# Tuning a minibinder against a SIMPL domain protein

The starting design is a 77-residue minibinder for a SIMPL domain-containing protein from Gammaproteobacteria. All structures and binding effects here come from computation, and none has been checked by experiment.

Target sequence: MSPHLMSTASAETLDKQHPRSIHVSGTGKVSVAPDKADLTLSVEVQAKTAEAARNQAANTMAALIKAVKNEDVADKDIQTRSVSLYPNYSPDTANKIIGYQLTNQVSVCIRNISKASDIIDSAVKTGGNSTRLQGISFAIDKPESALAQAREKAYANAKIKAEQYAKLAGMSLGSPLHISEGTDMPATPMPYGEMRTMKAAMSDSASTPVQAGEQEVSVTVDVMFGIE

Starting binder: SSRRRQVFAKRFPFPADIESAVKLIRVLLRLEGFNLKLVRKEGNRYEFKGPPEGDYYPLITIEGDGRMVDLSMDLVS

Structure prediction before any mutation:
């Protein structure tokens, strides 16, 4: 068995399958202040028939949306979401449906965060006991400048890695042949879930200092550089 | 014990002034039946008294530094 035959065939095959290039990925991150809030509300109703539940929920949702619009929220910033309908069964009679429960969610984009309290207050006052606040989170609506900065950092990070590999291989780094990009823009929830338990916490001594993460726009680039 | 004991604390980003944070937190707590009475305001620090329970009352503190908000509750006897 000759190692020269395997060595020769492997080297030629690798040249044909692996062009003269370095493929690296780089990451750039930029801290950005959020500029909007995303509010999730639900309308939860119970009725004797599915039709009555739908009608009651639709009426409550329409009133809720009107109240939100009266706080200067644009139509494009209000989106109804999925509807869930469940039968309620008798506790005394097996398999007997005695009513229906319907839950309908709406998302509201709040572009003036200082108005969030007024918007929530107005919506809940209008919707009454049928309306629940599901959550609020902060997000980035206008990320363009942060993305540009993150791209610059990501490319520089990739190029530094590629230069290092070229040097280790005894070669010179050439021009980029291919660039592909991914982005990540996380949202930061408010701790509303924990706030809902503050009355119960009066009997506990639990203290959990949890910092919501920084708002970071992240860009990852995959770059293929030629080598010379 | 005649001391205060912290039973809740959270620190989170809030991208608006402290007054807006206070208004929002008060609304959120009111939705849960936890009504607050303002007892002290100094700069970016607000102190509230919640409903008493037995010999204790909750003292809620909201404080901001322009980027972050600290929300805490102490039991005071």
């Amino acid at each position: 068995m000759s190692p020269h035959l395997m060595s020769t065939a492997s080297a030629e095959t690798l040249d044909k399958q692996h062009p003269r290039s370095i493929h690296v990925s780089g990451t750039g991150k930029v801290s950005v202040a959020p500029d909007k809030a995303d509010l999730t509300l639900s309308v939860e109703v119970q009725a004797k028939t599915a039709e009555a539940a739908r009608n009651q929920a639709a009426n409550t949702m329409a009133a809720l949306i009107k109240a939100v619009k009266n706080e200067d929220v644009a139509d494009k910033d209000i989106q109804t979401r999925s509807v869930s309908l469940y039968p309620n069964y008798s506790p005394d009679t097996a398999n007997k449906i005695i009513g229906y429960q319907l839950t309908n969610q709406v998302s509201v984009c709040i572009r003036n965060i200082s108005k969030a309290s007024d918007i929530i207050d107005s919506a809940v006052k209008t919707g009454g006991n049928s309306t629940r606040l599901q959550g609020i989170s902060f997000a980035i609506d206008k990320p363009e400048s942060a993305l540009a900065q993150a791209r610059e950092k990501a490319y520089a990070n990739a190029k530094i890695k590629a230069e290092q590999y070229a040097k280790l291989a005894g070669m010179s780094l050439g021009s980029p042949l291919h660039i592909s990009e991914g982005t990540d823009m996380p949202a930061t929830p408010m701790p509303y879930g924990e706030m809902r338990t503050m009355k119960a916490a009066m009997s506990d001594s639990a203290s959990t200092p949890v910092q919501a993460g920084e708002q970071e726009v992240s860009v990852t680039v995959d770059v293929m550089f030629g080598i010379e | 014990s005649s001391r205060r004991r912290q039973v809740f604390a959270k620190r989170f980003p809030f991208p608006a002034d402290i007054e807006s944070a206070v208004k929002l937190i008060r609304v959120l707590l009111r939705l849960e039946g936890f009504n607050l009475k303002l007892v002290r305001k100094e700069g970016n620090r607000y102190e509230f008294k919640g409903p008493p329970e037995g010999d204790y009352y909750p003292l809620i503190t909201i404080e901001g530094d322009g980027r972050m908000v600290d929300l805490s509750m102490d039991l005071v006897s």

The binder's first helix lies across two target helices, one carrying S117, I120 and V124, the other Y192, M195 and M198. From it, binder R30 forms a salt bridge with target D121, and binder E32 hydrogen-bonds to target Y192. The first strand runs past target P191 and Q211, and the following loop meets target I113 and F138.

Each variant is built on and compared with the incumbent, the best design so far.

## 1. F14M+L31K

Binder F14, in the loop after the first strand, touches target I113, F138 and M190. L31, in the first helix, contacts target V124 and L133. On the matter of F14M+L31K, predicted binding suffers badly, and the starting design stays.

No reliable bound structure emerges. Placing a charged lysine against hydrophobic residues is a plausible cause, but the methionine may contribute too.

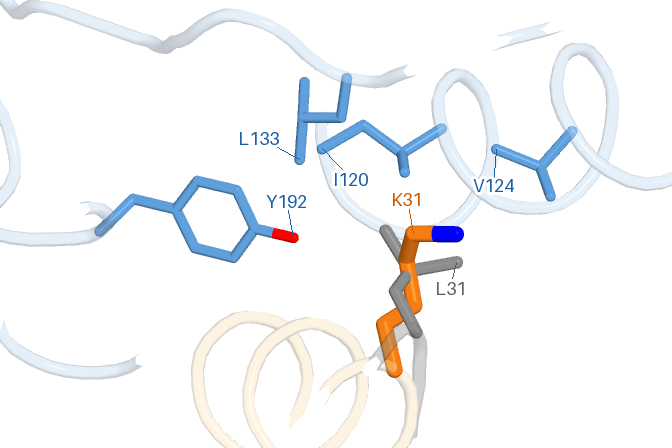
L31K near target I120, V124, L133 and Y192, with the old side chain gray, the new one orange and target residues blue. Each close-up shows one of several predicted models, with close polar atoms joined by dashes; a bond that most other predictions lack is treated as absent in the text.

## 2. R11K+F34L

Binder R11, on the first strand, rests against target Q211, while loop residue F34 contacts target K199 and M202. For binding to the target, R11K+F34L is predicted to be inconsequential, and it is not kept.

K11 retains the positive charge and makes a backbone hydrogen bond with target Q211. L34 only grazes target M198 and M202, suggesting that close aromatic packing there is dispensable.

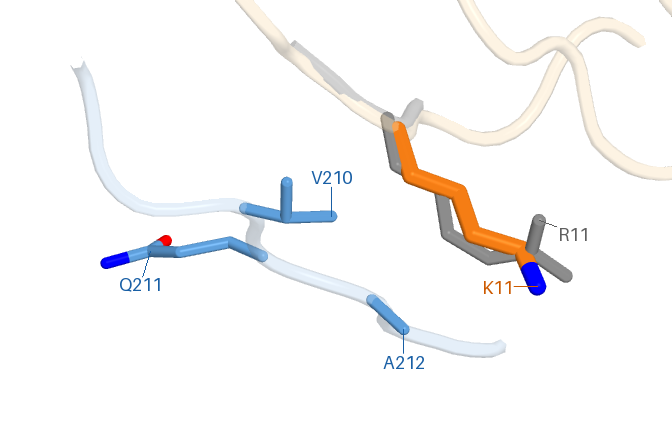
R11K beside target V210, Q211 and A212.

## 3. A16P+L24F

Binder A16, in the loop, touches target I113, and L24, in the first helix, meets target A116, S117 and M190. When A16P+L24F is assessed, the binder is predicted to underperform the incumbent, so both mutations are dropped.

P16 shifts to target S114. F24 loses target S117 but reaches I120 and I136. The ring may crowd the site, or proline may constrain the loop awkwardly; the contacts do not settle which.

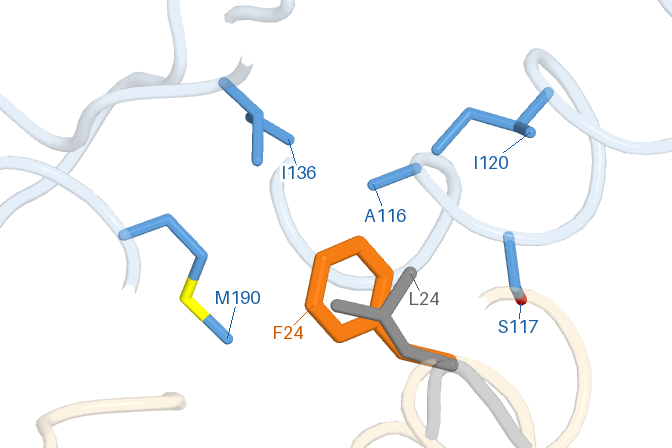
L24F among target A116, S117, I120, I136 and M190.

## 4. L31W+L75V

Binder L31 sits against target V124 and L133, and L75, on the fifth strand, against target M202. Here's the takeaway for L31W+L75V: modeled binding deteriorates, and the incumbent stands.

V75 still reaches target M202, while W31 retains only target V124. Tryptophan is largely hydrophobic but may be too bulky here, although its effect is not separated from the valine's.

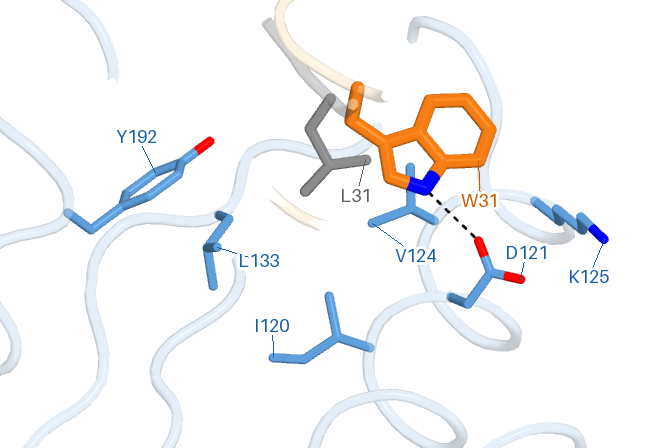
L31W with target I120, D121, V124, K125, L133 and Y192.

## 5. V39I+E53Q

Binder V39, on the second strand, has no consistent target contact, and loop residue E53 just brushes target M202. V39I+E53Q is evaluated for its effect on predicted binding, and the call is neutral. Neither mutation is retained.

I39 also lacks a steady partner. The uncharged Q53 settles against target M202, and binder R67 gains a salt bridge with target E214, but these additions bring no clear advantage.

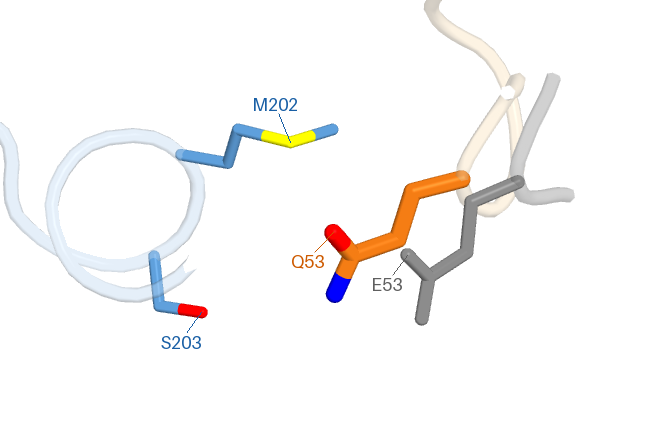
E53Q next to target M202 and S203.

## 6. F8M+K10L

Both positions lie on the binder's first strand, where F8 touches target E194, M195 and M198, and K10 touches target P191 and E194. On the matter of F8M+K10L, predicted binding improves, making this variant the incumbent.

M8 keeps only target M198. L10 holds both of the lysine's partners and adds target V210, whose backbone now hydrogen-bonds with that of binder A9. A nonpolar residue at position 10 may help the strand lie against the target's loop, though the two mutations cannot be credited separately here.

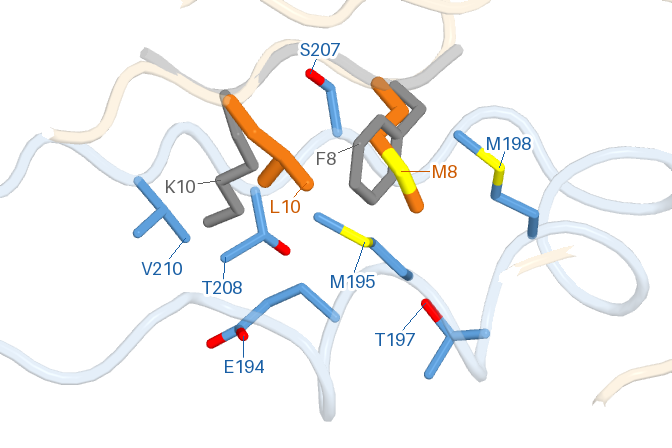
K10L and F8M with target E194, M195, T197, M198, S207, T208 and V210.

## 7. F12Q+E32F

Binder F12, on the first strand, contacts target M190, P191 and M195. E32, in the first helix, hydrogen-bonds to target Y192 and lies against R196. For binding to the target, F12Q+E32F is predicted to be harmful, and it is discarded.

Q12 loses target M195. F32 touches target Y192, M195 and R196 but cannot make the hydrogen bond. A polar group on a hydrophobic patch, the loss of a polar interaction, or both could explain the decline.

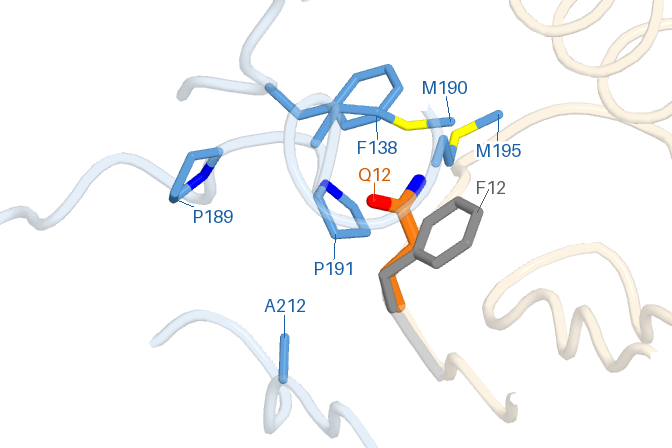
F12Q amid target F138, P189, M190, P191, M195 and A212.

## 8. V7T

Binder V7, on the first strand, now only skims target A201, D204, A206 and S207. With V7T, the binder is predicted to perform like the incumbent, so valine stays.

T7 remains in light contact with target A201, A206 and S207. Threonine resembles valine in shape, and its hydroxyl probably matters little at the rim of the interface.

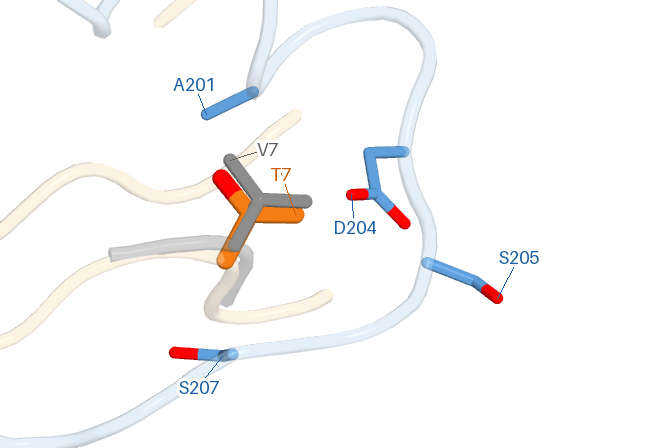
V7T near target A201, D204, S205 and S207.

## 9. L31I+R67N

Binder L31 contacts target V124 and L133, and loop residue R67 forms a salt bridge with target E214 in the incumbent. Here's the takeaway for L31I+R67N: predicted binding improves, and both mutations are carried forward.

I31 touches only target V124, and N67 has no stable partner, so the contacts do not explain the gain. W31 also gave up target L133, which suggests that side-chain size or shape matters more than that contact. Neither mutation is tested alone.

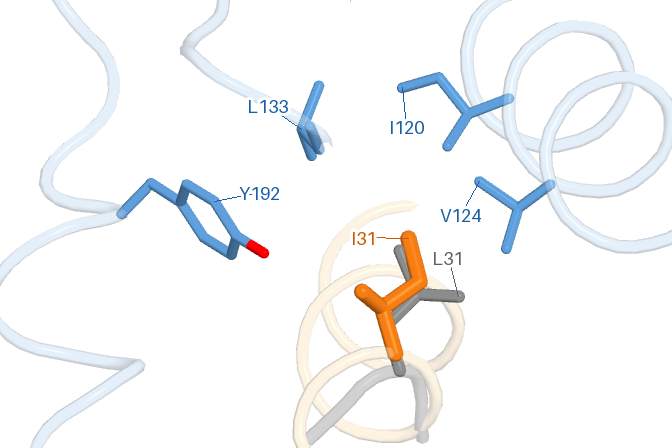
L31I facing target I120, V124, L133 and Y192.

## 10. M8F

Binder M8 rests on target M198, and this mutation restores the original phenylalanine. M8F is evaluated for predicted binding, and the call is neutral, leaving methionine in place.

F8 touches target E194, M198 and A201, while binder L28 loses target M195. Since either residue serves at position 8, the earlier gain from F8M+K10L probably owes more to K10L.

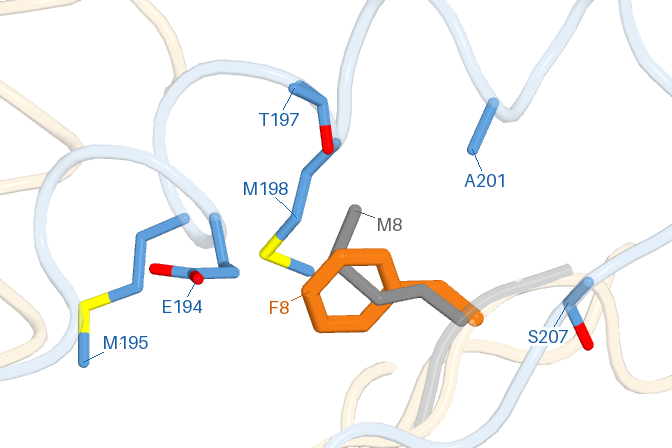
M8F with target E194, M195, T197, M198, A201 and S207.

## 11. L75A

Binder L75, on the fifth strand, lies against target M202. On the matter of L75A, predicted binding is essentially unaffected, and leucine remains.

Even alanine reaches target M202, which gains binder M73 as a partner while losing binder F34. Tolerance of so small a residue suggests that tryptophan was the greater burden in L31W+L75V.

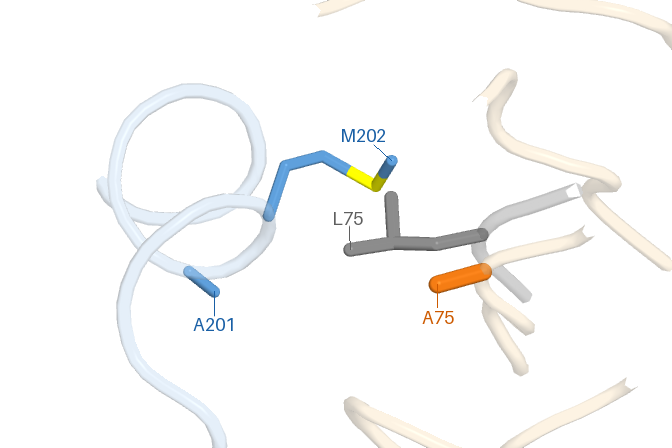
L75A beside target A201 and M202.

## 12. S20L

Binder S20, early in the first helix, touches target S114. For binding to the target, S20L is expected to be inconsequential, and it is not adopted.

L20 keeps the same partner. Binder K23 gains target S117 and a salt bridge with D118, while binder L24 loses target A116 and S117. These shifts may cancel, and a serine neighbor offers leucine little hydrophobic surface.

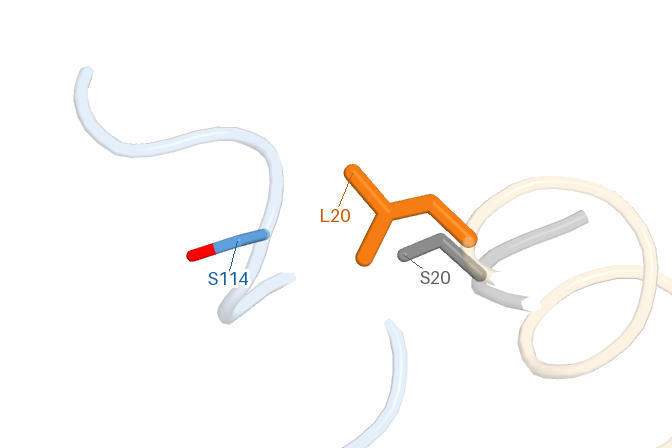
S20L next to target S114.

## 13. M8F+L10V

On the first strand, binder M8 contacts target M198, and L10 contacts target P191, E194 and V210. Assessed with M8F+L10V, the binder is predicted to perform like the incumbent, which stays.

F8 touches target E194, M198 and T208, while V10 retains only target P191. Leucine's longer reach thus seems unnecessary, at least alongside F8. What matters at position 10 may simply be a nonpolar side chain in place of lysine.

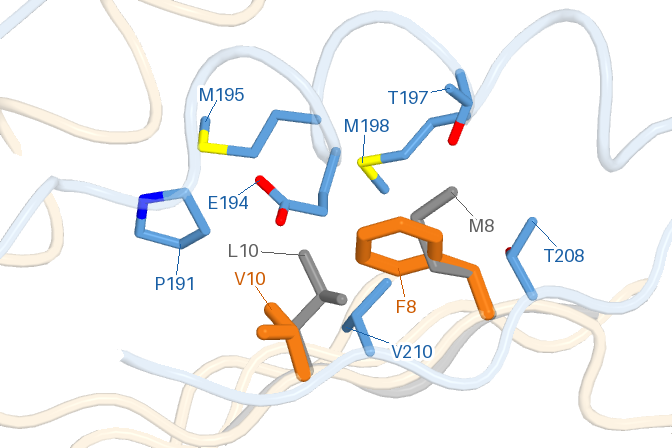
M8F and L10V with target P191, E194, M195, T197, M198, T208 and V210.

## 14. M8F+F14Y

Binder M8 touches target M198, and loop residue F14 meets target I113, F138 and M190. Here's the takeaway for M8F+F14Y: modeled binding holds steady, and the pair is set aside.

F8 adds target E194, while Y14 keeps only target F138. Because M8F alone is neutral, phenylalanine's other contacts at position 14 appear expendable.

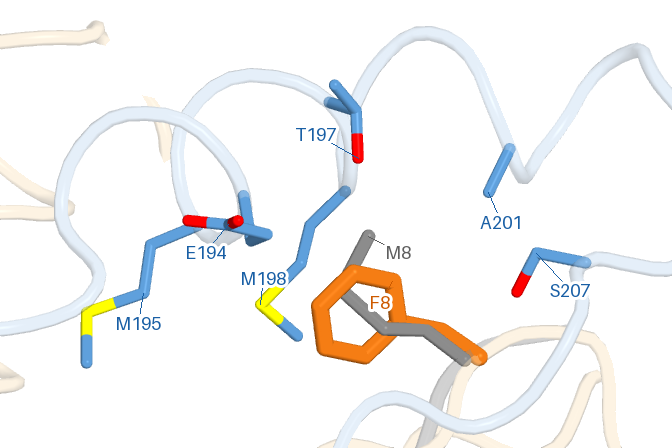
M8F near target E194, M195, T197, M198, A201 and S207.

## 15. R11E+L24A

Binder R11 makes a backbone hydrogen bond with target V210 and leans on Q211. Binder L24 contacts target A116, S117 and M190. R11E+L24A is evaluated for predicted binding, and the call is strongly unfavorable, so the incumbent holds.

The model finds no dependable placement for the binder. Alanine may leave a cavity beneath the helix, and glutamate reverses a charge in the vicinity of target E194. Either or both could be responsible.

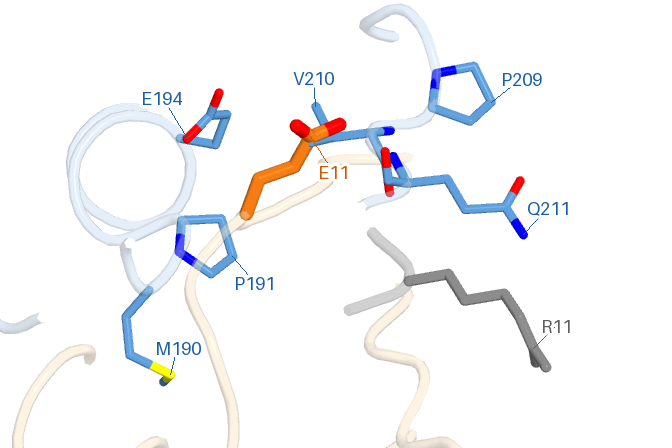
R11E, with the variant overlaid on the earlier design's pose, near target M190, P191, E194, P209, V210 and Q211.

## 16. F14L

Binder F14 still sits against target I113, F138 and M190. On the matter of F14L, predicted binding improves, and this variant becomes the incumbent.

L14 leaves those partners and only brushes target A33 and P34. Its neighbor, binder P13, gains target P34, F138 and Q215, while binder P15 loses P34. Removing the ring may let the strand's end settle more closely, which fits tyrosine bringing no gain. It also points toward lysine as the likelier liability in F14M+L31K, though methionine is never tested alone.

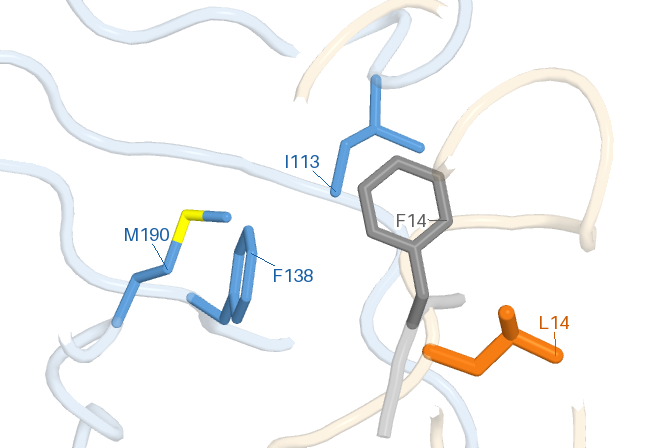
F14L with target I113, F138 and M190.

## The resulting design

The best design carries F8M+K10L+F14L+L31I+R67N. It is predicted to bind far better than the start, and its interface is modeled with confidence.

Final binder: SSRRRQVMALRFPLPADIESAVKLIRVLLRIEGFNLKLVRKEGNRYEFKGPPEGDYYPLITIEGDGNMVDLSMDLVS

In this complex, binder N67 hydrogen-bonds to the backbone of target S31 and touches target V32 and A33.

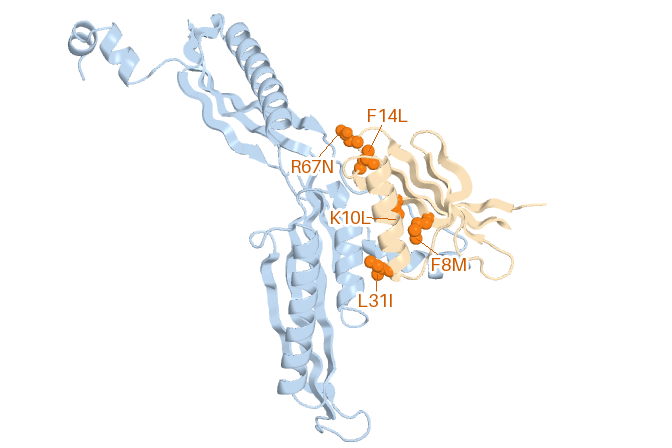
The whole final complex, with the target pale blue, the binder pale orange and side chains that differ from the start as orange spheres.

## What this target wants

The predictions favor a hydrophobic helix face with medium-sized aliphatic side chains. Binder L24, V27, L28, L29 and I31 cover a surface that includes target I120, V124, M190, M195 and M198. Alongside it, binder R30 pairs with target D121, and binder E32 with target Y192.

They also favor a first strand whose backbone bonds to target V210 and A212. On the binder, that goes with leucine or valine at position 10, a positive residue at 11, phenylalanine at 12 and leucine rather than an aromatic ring at 14. Binder positions 7, 8, 20 and 75 tolerate the alternatives tried, and extra contacts alone do not reliably improve predicted binding.

The changes to avoid are lysine or tryptophan at binder position 31, alanine or phenylalanine at 24, glutamate at 11, glutamine at 12, proline at 16 and phenylalanine at 32. Each appears only in a two-mutation variant, so its individual share of the predicted loss remains uncertain.